The target is an HTH arsR-type domain-containing protein from Deinococcus.

Target sequence: MSADLTARAGLFRALSHPARLSLLRLVWTREASGDELARLMNLAPATISHHLAQLTEAGLILTRQDGHHRLHRAHTAALNLILADVVRGATPAPTPDDPYRDRVLRAFLKGGRLTTLPAQRKKKDVILHELVTLFEHGRHYPEAEVNAILGDVYADVSTLRREMIGLGVLNRERGVYWRPEADADPSSPGDAG

Starting binder sequence: SPEVEAFLAANREFKTFLRNLMRLTRVLLRRPDLSRERRRRFERAHADFRQVYDLMEREEAAL

Here is the predicted structure of the unmutated complex.
């Protein structure tokens, strides 16, 4: 757990710079030289070289010589492995070794029904994350269908909808609801962190 | 047009990468054992990922 947190902090330190993110974006699907990147970003060549070196040392960019030019590209194999690890790590295993979660669910979600929505944030979050599993990824739901699904669980459906939107486990636009992709919701206005 | 389609496809791949990074950051920020220094680092990273993501959204909307 602690080693995992340390490794991810190092990765985020390498990526936590707007210029380095922009460089990685520019070479995501194509190669580019340092000179081209300097022109595209309107930054000094030495600045670009410094950022490219940091990305290369982090294993995020590969560089090859092509005649007189050094061409840079995203290391997509490493990035694909990082993305797979992020998805696995960001989807907590529903393992039985989280006794707090199990106690909350047993106390409040009995026979698939929620008798009370607890006021304490930690308990409420556990319940709301469990309830979102009633919805499929990649599917959009009209409000009437959301009401039907949640109504089988809890009488105050509108409170559940508001709380799930506020937590960021569901998105809503013009009466249509959907799960954020892989429960990541970077643009949710309800992300209070 | 094929050029717009290629642009959107490349953007989709990178936006997915950013979205997954922001999701991971949100998960890490909820840990009870997070030091104040690591909290600041993850918050800064999330803001940088969001800034680039929003820029890409604006670029797509301008098409």
């Amino acid at each position: 757990m602690s080693a995992d947190l340390t490794a991810r902090a190092g990765l985020f330190r390498a990526l936590s710079h707007p210029a380095r993110l922009s460089l990685l974006r520019l070479v995501w699907t194509r190669e580019a030289s340092g000179d081209e990147l300097a022109r595209l970003m309107n930054l000094a060549p030495a600045t670009i070289s410094h950022h490219l070196a940091q990305l290369t040392e982090a294993g995020l960019i590969l560089t090859r010589q092509d005649g007189h030019h050094r061409l840079h590209r995203a290391h997509t194999a490493a990035l694909n492995l990082i993305l797979a690890d992020v998805v696995r790590g960001a989807t907590p295993a529903p393992t039985p070794d989280d006794p707090y979660r199990d106690r909350v669910l047993r106390a409040f979600l009995k026979g698939g029904r929620l008798t009370t929505l607890p006021a304490q944030r930690k308990k409420k979050d556990v319940i709301l994350h469990e309830l979102v599993t009633l919805f499929e990824h990649g599917r959009h739901y009209p409000e009437a269908e959301v009401n039907a699904i949640l109504g089988d669980v809890y009488a105050d459906v509108s409170t559940l909808r508001r709380e799930m939107i506020g937590l960021g486990v569901l998105n809503r636009e013009r009466g249509v609801y959907w799960r954020p992709e892989a429960d990541a919701d970077p643009s949710s206005p309800g992300d209070a962190g | 047009s094929p050029e717009v389609e290629a642009f959107l496809a490349a953007n989709r791949e990178f936006k997915t990468f950013l979205r997954n990074l922001m999701r991971l950051t949100r998960v890490l920020l909820r840990r009870p054992d997070l030091s104040r220094e690591r909290r600041r680092r993850f918050e800064r990273a999330h803001a940088d990922f969001r800034q680039v993501y929003d820029l890409m959204e604006r670029e797509e909307a301008a098409l």

Every structure and outcome here comes from computation rather than measurement.

## Variant 1: D48A

In the binder's second helix, D48 hydrogen-bonds to target S16 and the H17 backbone, and rests against P18. What happens with alanine there?

Prediction: Computed affinity rises. A48 sits against target S16 and P18 without the hydrogen bonds, which may not have repaid the cost of pulling a charged group out of water. This variant becomes the parent sequence, the best so far and the base for further edits.

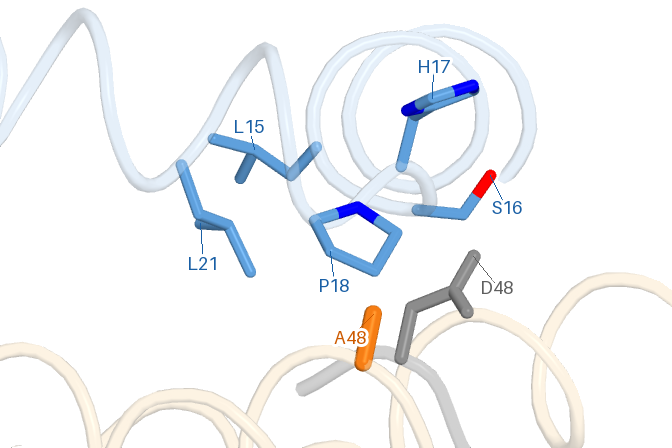
D48A beside target S16, H17 and P18, with the old side chain gray, the new one orange and target residues blue. The close-ups each come from a single predicted structure, whose polar contacts are dashed; the description keeps to bonds found in a majority of the models.

## Variant 2: E59Y

Near the end of helix 2, binder E59 forms a salt bridge with target R25. Can tyrosine take its place?

Prediction: Modelled binding is weaker, and E59 stays. The variant cannot be placed reliably on the target, so its contacts are unknown, but losing the charge pair is a plausible cause.

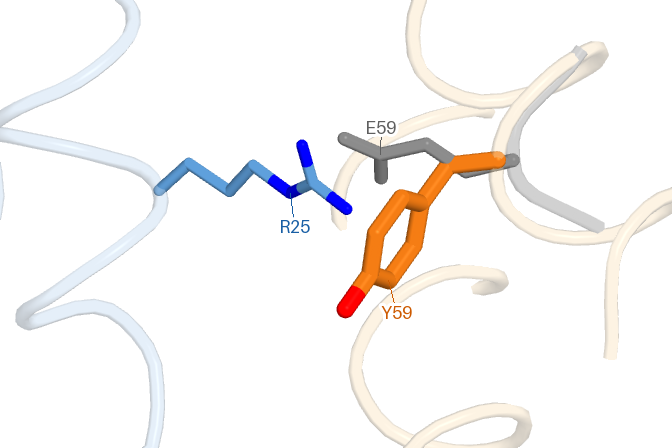
E59Y near target R25, with the variant overlaid on the parent's pose.

## Variant 3: T16R+R41T

Binder T16, in helix 1, has no consistent target contact, while R41, in helix 2, lies near the similarly charged target R13. What does exchanging their residue types do?

Prediction: Expected affinity rises sharply, and both edits enter the parent sequence. T41 contacts target A9 and R13, and binder R16 and R19 form salt bridges with target D152. Less repulsion and new attraction could each contribute; this variant cannot separate them.

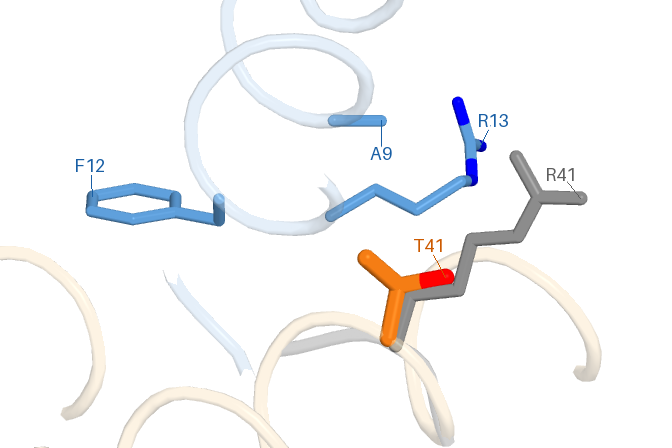
R41T near target A9, F12 and R13, with the old binder overlaid on the new pose.

## Variant 4: L24A+T25L

On helix 1, binder L24 touches target R8, F12, V86 and G89, and its neighbour T25 touches F12. What if the first shrinks and the second grows?

Prediction: The pair is predicted to be neutral and is not kept. A24 reaches only target V86, while L25 still meets F12. The leucine at 24 may be dispensable, or other changes may offset its loss.

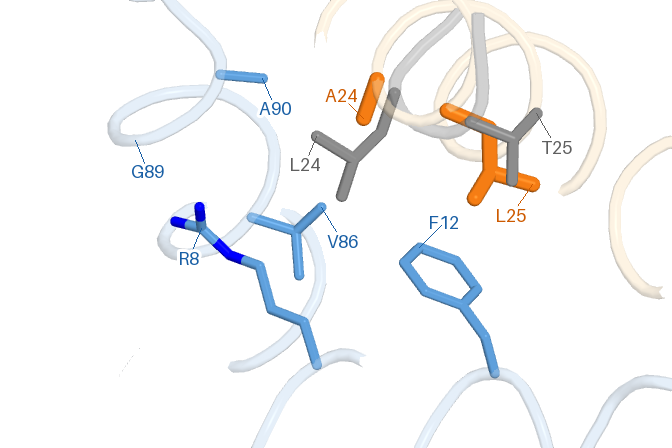
L24A+T25L among target R8, F12, V86 and G89.

## Variant 5: L21F+F49W

Binder L21 in helix 1 and F49 in helix 2 both contact target F12 and L15, and F49 also reaches the target's own L21. How does this hydrophobic patch take larger side chains?

Prediction: The edits are predicted to destabilize the complex greatly, and both are dropped. The binder shifts, with F21 against target F12 and L83, and W49 against target L15 and L21. The rings suit the patch chemically, but together they probably crowd it.

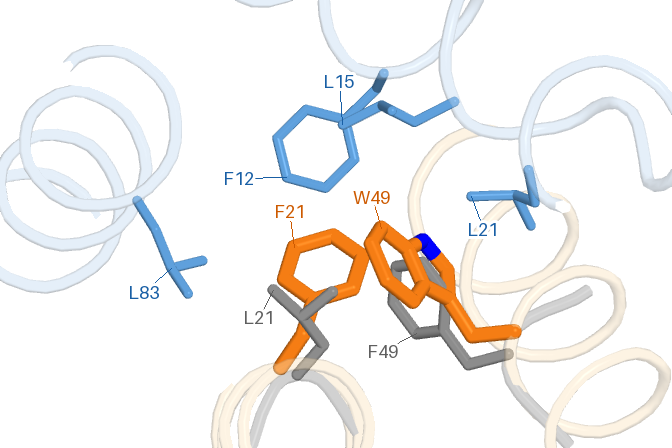
L21F+F49W with target F12, L15, L21 and L83, the old binder overlaid on the new pose.

## Variant 6: R26Y

Binder R26, in helix 1, only grazes target T133 and E136. Does tyrosine make a difference?

Prediction: Computed affinity is about unchanged, so R26 remains. Y26 finds no lasting partner. Binder R19 also loses its salt bridge to target D152, suggesting that this bridge contributes little.

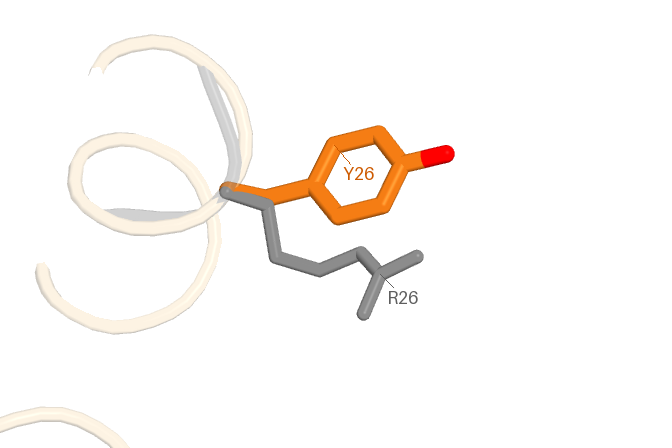
R26Y with the old binder overlaid on the new pose and no target residue close enough to draw.

## Variant 7: L24A+R44L

Binder L24 still lies against target R8, F12, V86 and G89, and R44, in helix 2, against S16. How does L24A fare alongside a leucine at 44?

Prediction: This pair is predicted to be beneficial and joins the parent sequence. A24 keeps target V86, L44 just brushes S16, and binder N20 gains contact with V87. Since L24A brought no gain with T25L, removing the charge at 44 is a tempting explanation, but neither edit is tested alone.

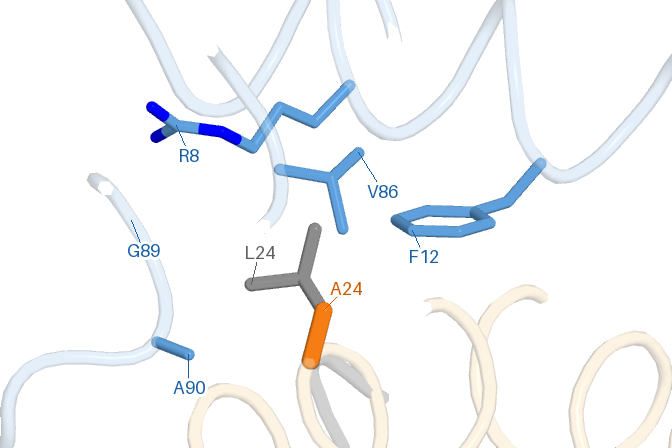
L24A among target R8, F12, V86 and G89.

## Variant 8: F49A

Binder F49 presses its ring against target F12, L15 and L21. What follows from cutting it back to a methyl group?

Prediction: Modelled binding is stronger, and F49A is carried forward. A49 hardly reaches target L21, but the binder shifts so that its own L21 meets target L15 and L21. The ring may have kept helix 1 from settling into this patch.

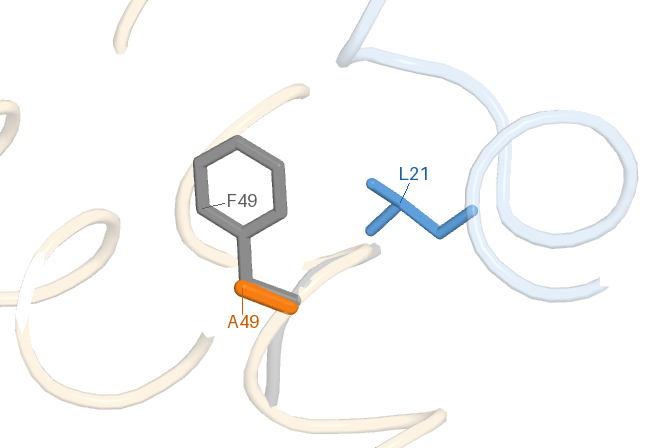
F49A beside target L21, with the old binder overlaid on the new pose.

## Variant 9: E13P+Q51R

Binder E13, in helix 1, skims target W28 and T29, while Q51, in helix 2, rests on P18. What do proline and arginine bring?

Prediction: Expected affinity holds about level, and neither edit is kept. The pose shifts, with P13 lightly touching target W28, E136 and R139, and R51 still on P18. Proline usually strains a helix, though no net penalty appears here.

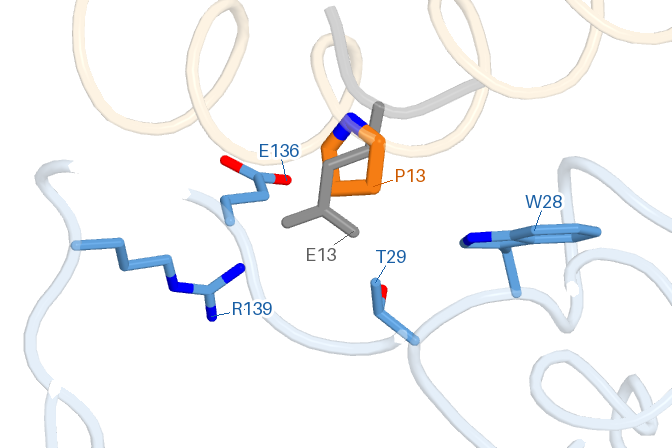
E13P near target W28, T29, E136 and R139.

## Variant 10: R16L+R38I

In the current pose, binder R16 only brushes target S187. R38, early in helix 2, contacts target L5 and hydrogen-bonds to T6. What if both arginines become hydrophobic?

Prediction: The combination is predicted to be neutral, leaving the parent sequence as it is. The binder shifts, L16 has no stable contact, and I38 grazes target A9. Neither arginine appears essential at this stage.

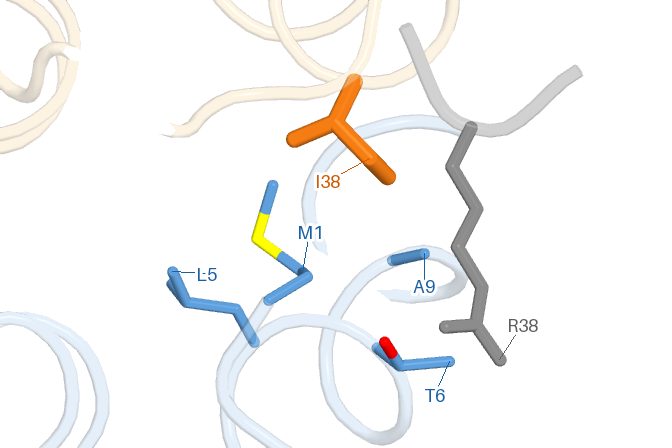
R38I near target L5, T6 and A9.

## Variant 11: T25F+A49F

Binder T25 sits against target F12, and A49 is just within reach of target L21. How does phenylalanine do at both positions?

Prediction: Computed affinity falls, and the pair is discarded. F25 contacts target F12 and V86, and F49 contacts target L15 and L21. However, binder L21 loses target F12 and L21, and binder N11 loses its hydrogen bond to R25. The rings may displace useful contacts, consistent with variant 8, though the share due to T25F is unknown.

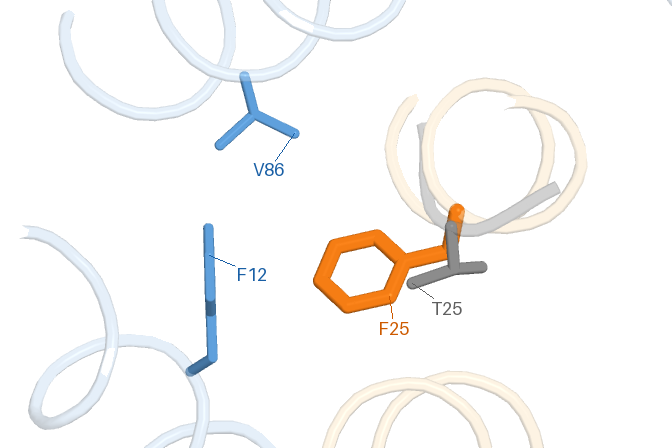
T25F beside target F12 and V86, with the old binder overlaid on the new pose.

## Variant 12: N11Y+F14V

On helix 1, binder N11 hydrogen-bonds to target R25, and F14 nestles against target L24, R25 and W28. What happens when 11 gains a ring and 14 loses one?

Prediction: Modelled binding is far weaker, so the parent sequence stands. No reliable pose emerges. Valine may be too small to cover this surface, and tyrosine may not reproduce the hydrogen bond; either or both could be responsible.

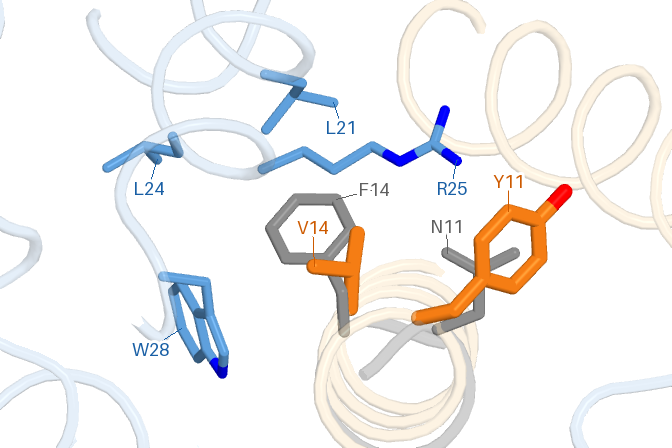
N11Y+F14V near target L24, R25 and W28, with the variant overlaid on the parent's pose.

## Variant 13: A45W+R50V

In helix 2, binder A45 lies against target S16, while R50 has no regular partner on the target. What is the effect of tryptophan and valine here?

Prediction: The edits are predicted to be strongly deleterious and are dropped. W45 contacts target L11, F12, L15 and S16, hydrogen-bonding to S16 and the F12 backbone, while V50 stays unengaged. The binder shifts, and its L21 loses target F12 and L15. The tryptophan may wedge the surfaces apart, although valine's poor fit to helices could also matter.

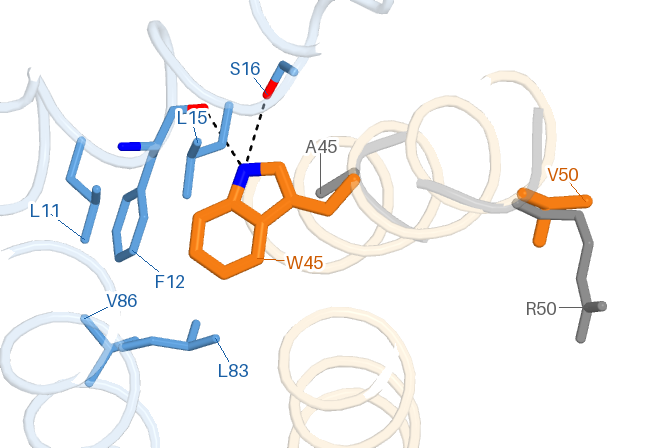
A45W+R50V with target L11, F12, L15 and S16, the old binder overlaid on the new pose.

## Variant 14: R19I

Binder R19, in helix 1, no longer holds a consistent target contact. Does isoleucine change anything?

Prediction: Expected affinity scarcely moves, and R19 is retained. I19 makes no lasting contact either, which probably explains the indifference.

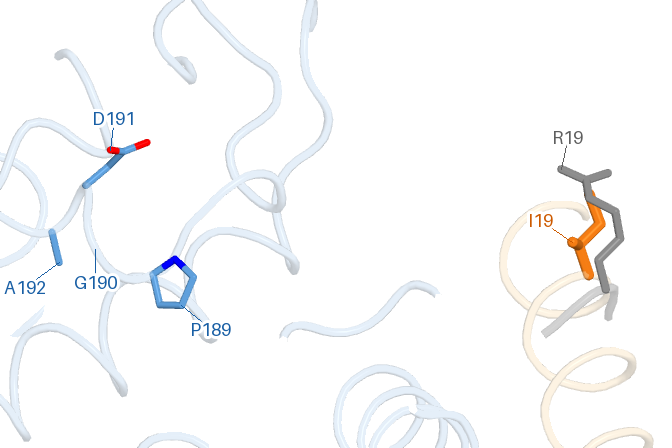
R19I with target P189, G190, D191 and A192.

## Variant 15: Q51R

Binder Q51 leans on target P18. What does arginine do without the accompanying E13P?

Prediction: Alone, the edit is predicted to be neutral, and it is not adopted. The pose shifts but R51 still touches target P18, suggesting that either long side chain can supply this contact.

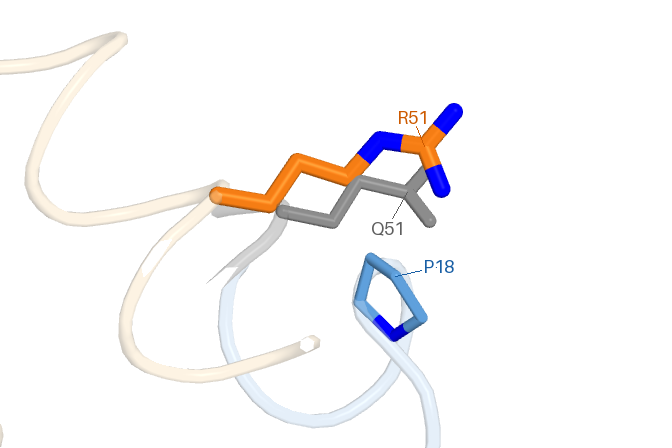
Q51R beside target P18.

## Variant 16: R26W

Binder R26 now has no persistent contact with the target. How does tryptophan compare?

Prediction: The edit is predicted to destabilize the complex and is left out. W26 hydrogen-bonds to the target T133 backbone and rests on E136, while binder R16 regains its salt bridge to D152. These added contacts do not explain the decline.

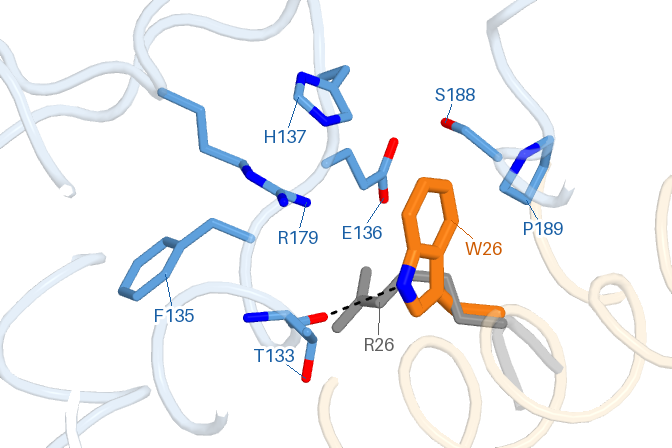
R26W near target T133, F135 and E136, with the old binder overlaid on the new pose.

## The resulting design

Variant 8 is the best overall. It carries T16R+L24A+R41T+R44L+D48A+F49A, its interface is modelled with confidence, and its predicted binding is far stronger than that of the starting binder.

Final binder sequence: SPEVEAFLAANREFKRFLRNLMRATRVLLRRPDLSRERRRTFELAHAAARQVYDLMEREEAAL

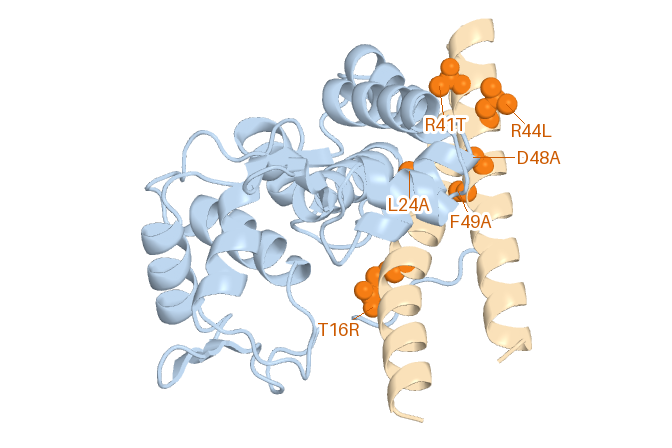
The whole final complex, with the target pale blue, the binder pale orange and side chains that differ from the start as orange spheres.

## What this target wants

The predictions favor a hydrophobic face on binder helix 1. There, F14 and F17 lie against target W28 and its neighbours, while binder L21 meets target F12, L15, L21 and L83. They also favor polar partners for target R25: a hydrogen bond from binder N11 and a negative charge at 59. Of these positions, only 59 is edited alone, and the case for F17 rests on contacts only.

On helix 2, the predictions favor small, uncharged side chains: alanine at 48 and 49, and probably at 45. Paired edits also support uncharged residues at 41 and 44, near target R13 and S16. Alanine suffices at binder position 24, and positions 19 and 51 tolerate the substitutions tried.

They suggest avoiding positive charge beside target R13, loss of the partners for R25, and large rings around binder positions 21, 45 and 49, where a side chain's new contacts may cost its neighbours theirs.